Scientist: The target is a metal-sulfur cluster assembly factor from Rhodocyclales: MPLILDLQPPFEADSVYTILRRVIDPEVGVNILDLGLVYAVRSEAKTLHIELTMTSPACPMGDLILDDLRREMDRALPDDCAAEIRLVWSPPWDPSMMSPDSKAHFGWGQAN

The starting nanobody, numbered sequentially like the target, is: EVQLVESGGGLVQAGGSLRLSCVASGITIRRAIMAWYRQPPGNERDWVATILLEYTNYADSVKGRFTVSRDNAKNTLYLQMNSLEPEDTATYYCWDHLNNIWGQGTLVTVSS

Co-folded model of the target and the binder:
């Protein structure tokens, strides 16, 4: 499932991608962007609205990932900008949501 | 120290079955990305199967015959191999993505 990205100034896609790549799921060892955990990033005024999921509802690392994403956003965003992170469960995550390079690396490549 | 130890290899007649085990120590495999690879004599190491959480995927050559699973209580990854063919003859390795660690391998020989 492709990430829904709907940004207006001052937010730029490359800057958002850079921040997201810094946040790692520590059990899986893959950043949340490549793992496909980020379903949407939308801007409204000076606020980013991030829809985030986890690999399962029973993920024990959920709070750690959320805390890490919060810290990375707070560090990277200007003082007059904010991020709001919402945990979502629909559609349920599955490995097909990973980036193409990650899918190929783990054996979920094309035709699999 | 992280270690993976494969076992269960041996000589089996074509059409037979074997179950390989990979016992992990120094890591918890419960949610890990782990895989089985095999190296046929004189050839390169080929991907066989991957497990990520509850999700599994297989190389086309083994689909329907091989099943990867894990037992979290025993911290052990399994490869159930059914309907074995001489072309399945190889040294089988388990792999842990997070630490990029391989086991020593276990030899499977399938005779006609």

Colleague: Every structure and binding verdict here is computed, not measured.

Scientist: The nanobody's Leu53 touches the target's Thr55. Is Leu53Tyr predicted to be a stronger binder or a weaker one?

Colleague: Stronger, so it becomes the working design. Tyrosine keeps that contact, reaches the target's Val28 and Trp93, and hydrogen-bonds to Asp25. Its larger ring and hydroxyl probably both contribute.

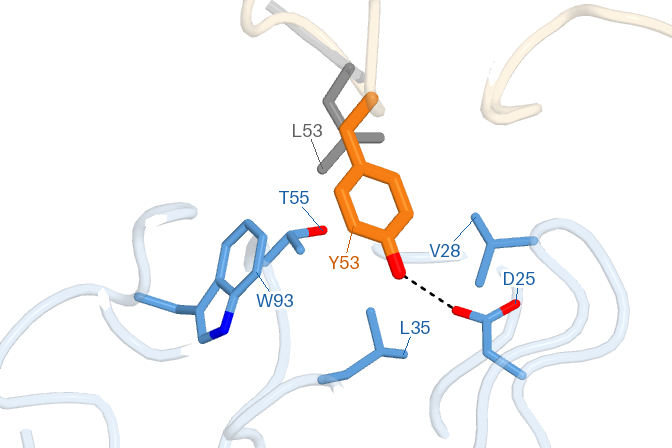
Leu53Tyr beside target Asp25, Val28, Thr55 and Trp93, with the old side chain gray, the new orange and the target blue. These views use one predicted model apiece and draw its polar contacts as dashes; the text counts only contacts that most of the models share.

Scientist: Our Tyr55 lies against the target's Trp93, Asp94 and Pro95, hydrogen-bonding to the Trp93 backbone. Say whether Tyr55Arg raises predicted binding.

Colleague: It lowers it sharply, leaving no reliable placement. A flexible, charged chain probably replaces a flat ring poorly here, despite the nearby aspartate.

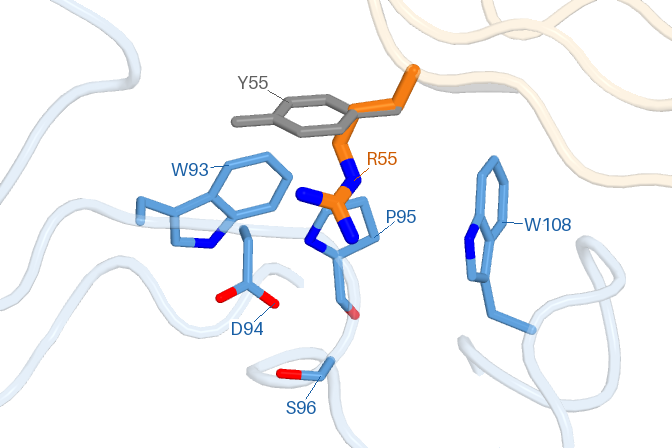
Tyr55Arg on the earlier pose, near target Trp93, Asp94 and Pro95.

Scientist: Take Ile33Val/Tyr55Gly/Asn57Ile/His97Arg. Besides Tyr55's contacts, Ile33 meets target Val28 and Phe106, His97 meets Phe106, and Asn57 touches Trp108 and bonds to Gly107's backbone. Would swapping improve our hit?

Colleague: No, a large predicted setback, with no dependable pose. Losing ring 55 and asparagine's hydrogen bond could both hurt, but neither is isolated.

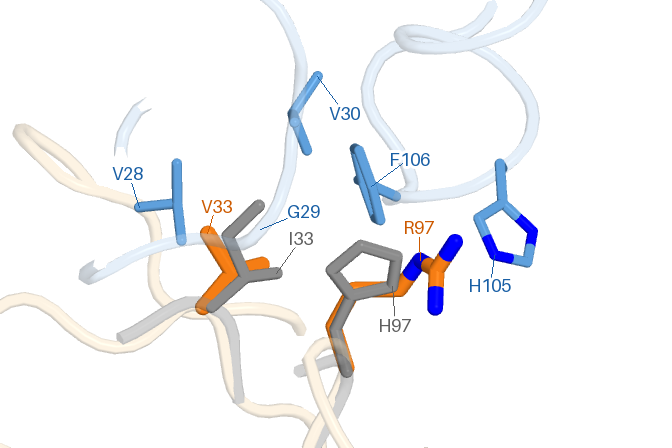
His97Arg and Ile33Val on the earlier pose, near target Val28, His105 and Phe106.

Scientist: Ile33 contacts target Val28 and Phe106, Thr56 grazes Trp108, and Leu98 skims Pro26 through Gly29. Claim: Ile33Tyr/Thr56Gln/Leu98Tyr binds better. Agree?

Colleague: Disagree; predicted binding is far worse and the placement uncertain. Two bulky tyrosines may crowd that target loop.

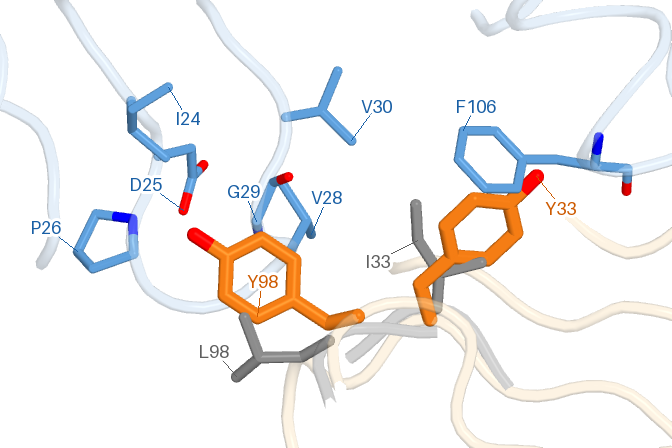
Ile33Tyr and Leu98Tyr on the earlier pose, near target Pro26, Val28 and Phe106.

Scientist: Ile33 and His97 flank target Phe106, Leu98 skims the Gly29 loop, and Tyr53 bonds to Asp25. Following Ile33Pro/Tyr53Leu/His97Phe/Leu98Phe, how does binding compare?

Colleague: It is predicted to be better, and this becomes the working design. Pro33 touches the target's Phe106, Phe97 covers His105 and Phe106, and Phe98 rests on Gly29. The restored Leu53 loses the hydrogen bond but keeps Val28, Thr55 and Trp93.

Elsewhere, our Leu52 gains target Val28 and Phe106, and our Tyr55 gains Trp108, while our Arg31 loses its bond to Thr55 and our Trp95 leaves Phe106. Better nonpolar fit may outweigh those losses, though no single change earns the credit.

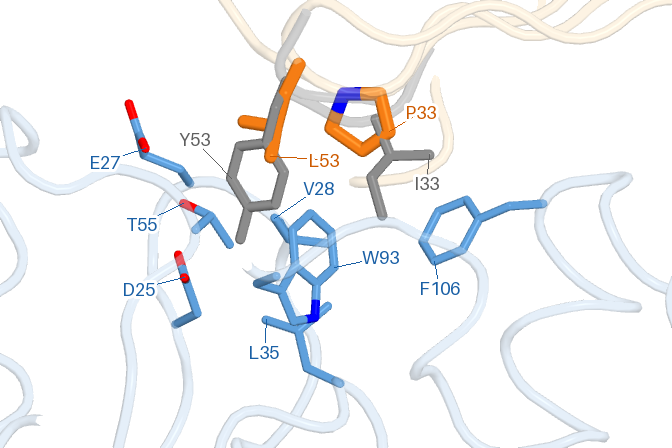
Tyr53Leu and Ile33Pro beside target Asp25, Val28, Trp93 and Phe106.

Scientist: Leu52, in CDR2, sits among target Val28, Pro95, Met98, Phe106 and Trp108. Tell me plainly whether Leu52Pro helps or harms.

Colleague: It harms predicted binding greatly, and no trustworthy pose emerges. Proline probably underfills this hydrophobic cluster and may distort our loop.

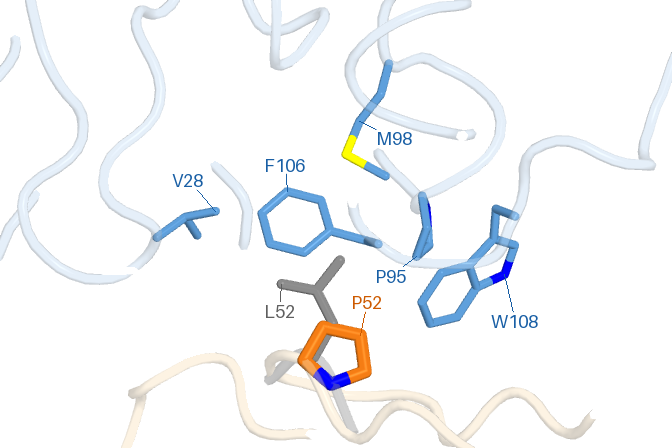
Leu52Pro on the earlier pose, near target Met98, Phe106 and Trp108.

Scientist: Arg31 forms a salt bridge with target Glu27, Thr56 grazes Trp108, and Phe98 touches Gly29. Is Arg31Lys/Thr56Ser/Phe98Ile stronger or weaker?

Colleague: Neither; it is predicted to bind equivalently, so the working design stays. Lys31 touches the target's Glu27 without the salt bridge, Ser56 still grazes Trp108, and Ile98 meets Val28. Preserving each side chain's general character may be enough here.

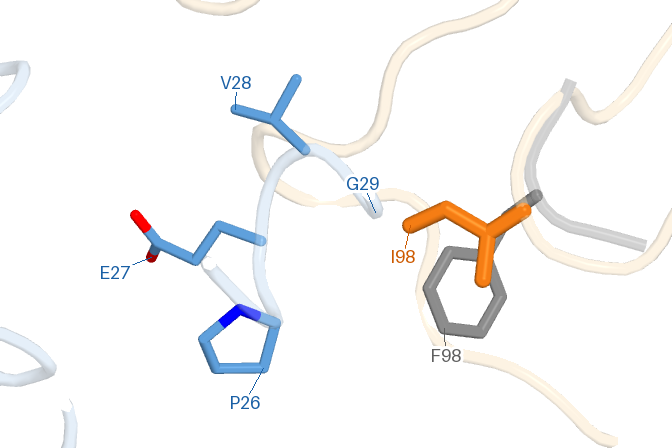
Phe98Ile beside target Pro26, Glu27, Val28 and Gly29.

Scientist: Leu52 fills the hydrophobic cluster, Leu53 meets target Val28, Thr55 and Trp93, and Phe97 and Phe98 cover His105, Phe106 and Gly29. Does Leu52Met/Leu53Asn/Phe97Ser/Phe98Tyr raise binding?

Colleague: No, predicted binding drops steeply, without a credible pose. Small polar residues at 53 and 97 plausibly give up too much nonpolar contact.

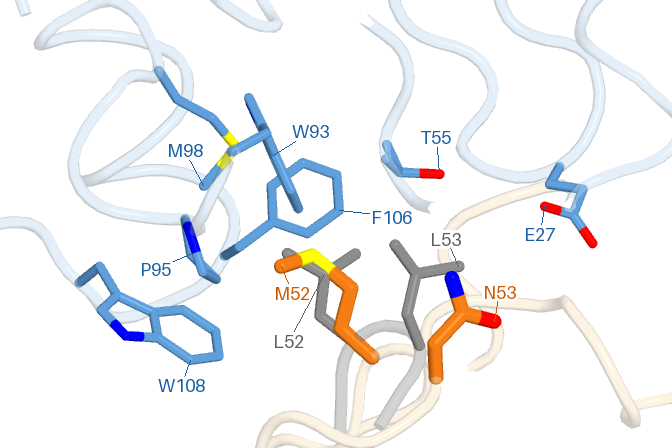
Leu52Met and Leu53Asn on the earlier pose, near target Trp93, Met98 and Phe106.

Scientist: Pro33 touches target Phe106, Tyr55 spans Trp93 through Pro95 plus Trp108, and Phe98 touches Gly29. Would Pro33Ile/Tyr55Arg/Phe98Arg be an improvement?

Colleague: No, a major predicted setback with no settled placement. Tyr55Arg is damaging alone in an earlier design, making it the leading suspect.

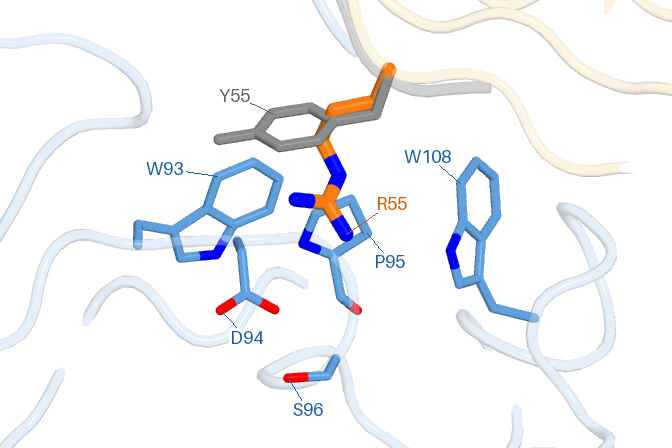
Tyr55Arg on the earlier pose, near target Trp93, Pro95 and Trp108.

Scientist: Our Glu54, in CDR2, has no consistent target contact. Claim: Glu54Arg is a better binder. Agree?

Colleague: Disagree; it is predicted to be much worse, and cannot be placed reliably. The contacts don't explain why.

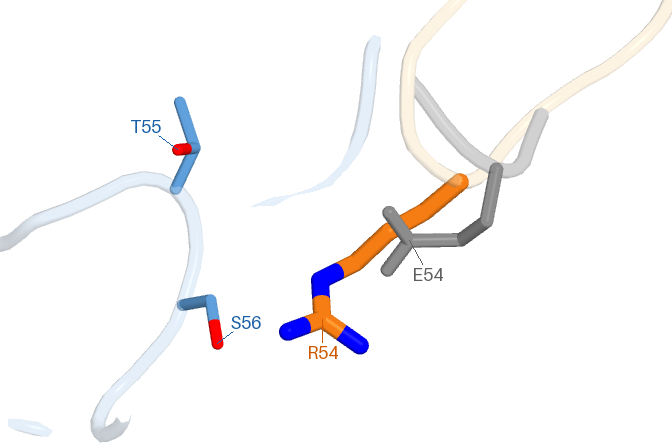
Glu54Arg on the earlier pose, near target Thr55 and Ser56.

Scientist: Arg31 pairs with target Glu27, Leu53 and Tyr55 flank Trp93, and Asn57 bonds to Gly107. How does Arg31Asn/Leu53Tyr/Tyr55Trp/Asn57Tyr compare?

Colleague: Far worse in the prediction, with an uncertain pose. Lost polar contacts or crowding by larger rings could be responsible. Leu53Tyr's earlier benefit doesn't rescue this combination.

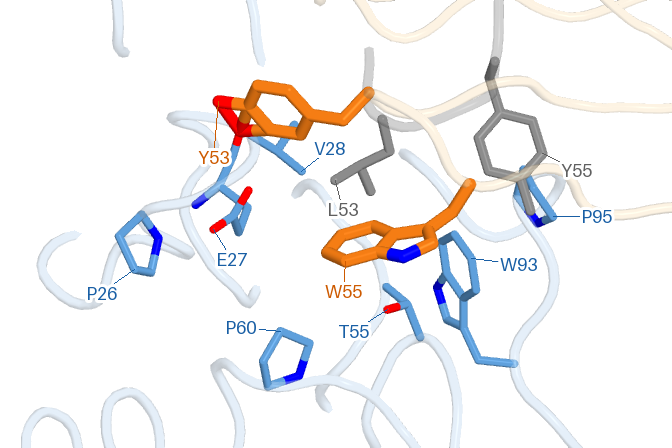
Leu53Tyr and Tyr55Trp near target Val28, Thr55, Trp93 and Pro95.

Scientist: Arg31 pairs with target Glu27, while Leu52 and Phe97 both contact Phe106. Does Arg31Thr/Leu52Val/Phe97Leu help or harm?

Colleague: It harms predicted binding badly; no convincing placement remains. Removing the charge while shrinking two hydrophobic side chains may loosen several contacts at once.

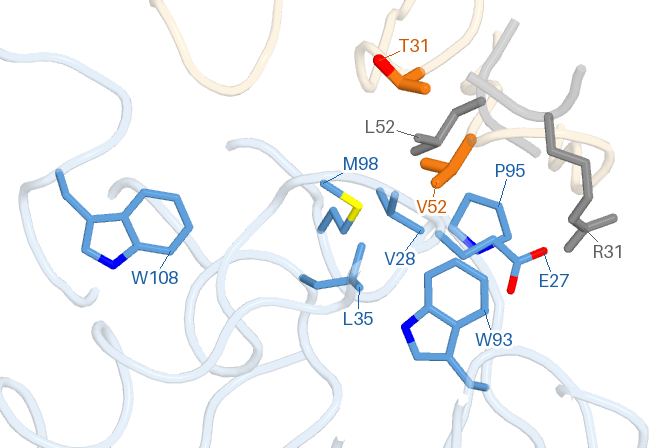
Leu52Val and Arg31Thr near target Glu27, Met98 and Trp108.

Scientist: Pro33 and Phe97 meet target Phe106, and Leu53 meets Val28, Thr55 and Trp93. Is Pro33Val/Leu53Ile/Phe97Gly stronger or weaker?

Colleague: Much weaker, as modelled, and its position is unresolved. Glycine removes the ring covering the target's His105 and Phe106, a plausible but unisolated cause.

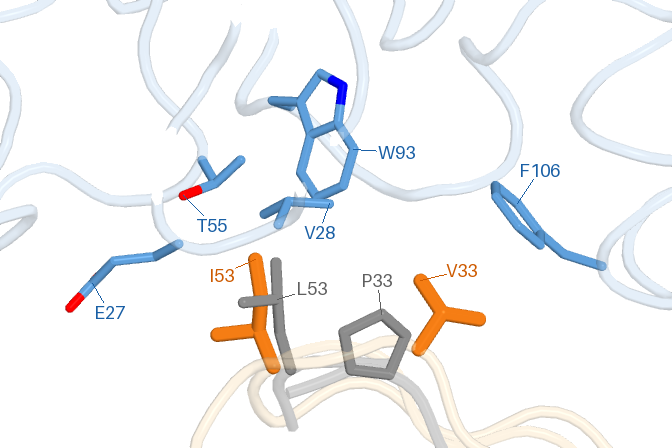
Leu53Ile and Pro33Val near target Val28, Trp93 and Phe106.

Scientist: Arg31 contacts target Glu27, Tyr55 and Asn57 share Trp108, and Phe97 covers His105 and Phe106. Say whether Arg31Ile/Tyr55Arg/Asn57Trp/Phe97Met raises binding.

Colleague: It doesn't; predicted binding falls heavily, with no dependable pose. Arginine at 55 is again suspect, alongside the loss of the charge at 31 and asparagine's amide.

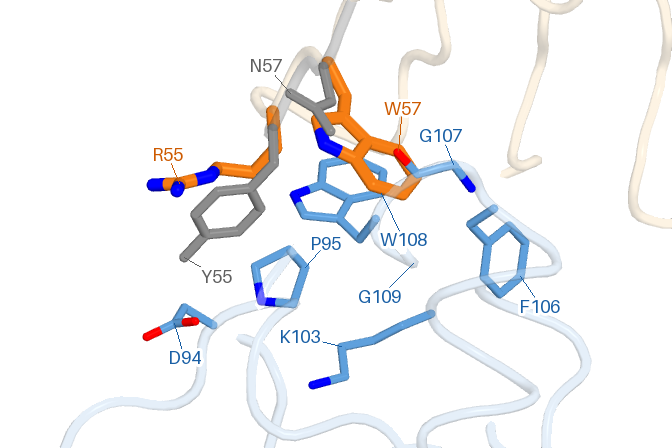
Tyr55Arg and Asn57Trp on the earlier pose, near target Pro95, Gly107 and Trp108.

Scientist: Leu52 and Leu53 share target Val28, and Thr56 grazes Trp108. Would switching to Leu52Met/Leu53Asn/Thr56Lys improve our hit?

Colleague: No, it is a severe predicted setback, again without a clear placement. Phe97 is intact this time, which suggests the leucine replacements may be costly themselves, though Lys56 could contribute.

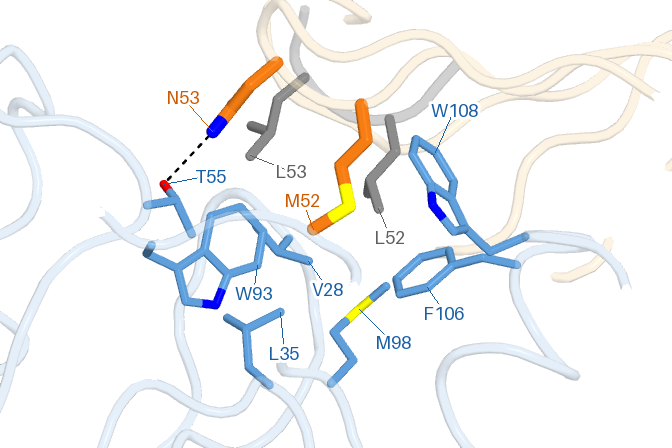
Leu52Met and Leu53Asn near target Val28, Trp93 and Phe106.

Scientist: Glu54 has no regular partner, Tyr55 bonds to the target's Trp93 backbone, and Thr56 grazes Trp108. Claim: Glu54Arg/Tyr55Phe/Thr56Gln binds better. Agree?

Colleague: Agree, it is predicted to bind better and becomes the working design. Arg54 hydrogen-bonds to the backbone of the target's Thr55. Phe55 loses its hydrogen bond but keeps Trp93, Asp94, Pro95 and Trp108, suggesting the ring matters more than the hydroxyl. Gln56 only brushes Trp108. Since Glu54Arg alone fares so poorly, its effect apparently depends on its neighbors.

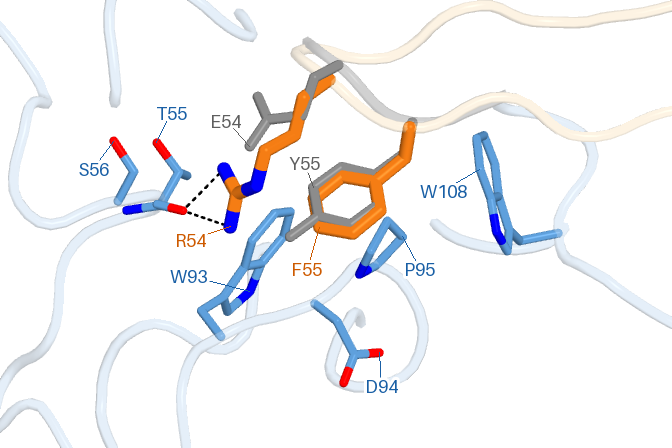
Tyr55Phe and Glu54Arg beside target Thr55, Trp93, Pro95 and Trp108.

Scientist: Pro33 touches target Val28 and Phe106, Phe55 spans Trp93 through Pro95 plus Trp108, Phe97 covers His105 and Phe106, and Phe98 meets Gly29. How does Pro33Ile/Phe55Arg/Phe97His/Phe98Arg compare?

Colleague: It is predicted to bind far worse, with no reliable pose. Two nonpolar rings become charged chains, and the result matches every other mutant with arginine at 55.

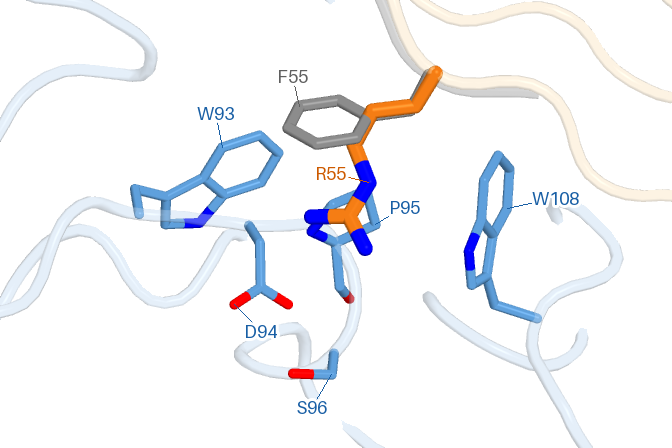
Phe55Arg on the earlier pose, near target Trp93, Pro95 and Trp108.

Scientist: Which design comes out best overall?

Colleague: The working design, carrying Ile33Pro/Glu54Arg/Tyr55Phe/Thr56Gln/His97Phe/Leu98Phe. It is predicted to bind far better than the start, with moderate confidence in the interface: EVQLVESGGGLVQAGGSLRLSCVASGITIRRAPMAWYRQPPGNERDWVATILLRFQNYADSVKGRFTVSRDNAKNTLYLQMNSLEPEDTATYYCWDFFNNIWGQGTLVTVSS

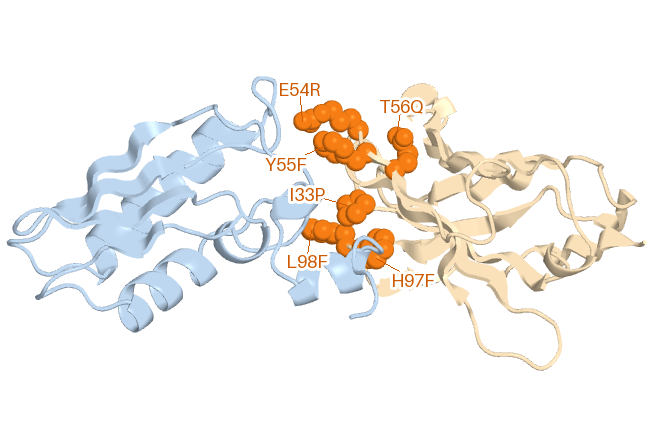
The final complex, with the target pale blue, the nanobody pale orange and changed side chains as orange spheres.

Scientist: What does this target want from a binder?

Colleague: The predictions favor nonpolar cover over the target's Val28, Trp93, Pro95, Met98, Phe106 and Trp108. On the nanobody, that means leucine at 52, leucine or tyrosine at 53, and phenylalanine or tyrosine at 55. Pro33, Phe97 and Phe98 are favored as a group, with isoleucine at 98 tolerated in one combination.

Around that core, the better designs keep a positive residue at 31 facing target Glu27, and hydrogen bonds from our Thr50 and Asn57 to the backbone of target Phe106 and Gly107. Position 56 makes little contact.

The predictions argue against proline at 52, arginine at 55, and arginine at 54 without its accompanying changes. Small or polar replacements at 53 and 97 also look risky, though that evidence comes only from combined changes.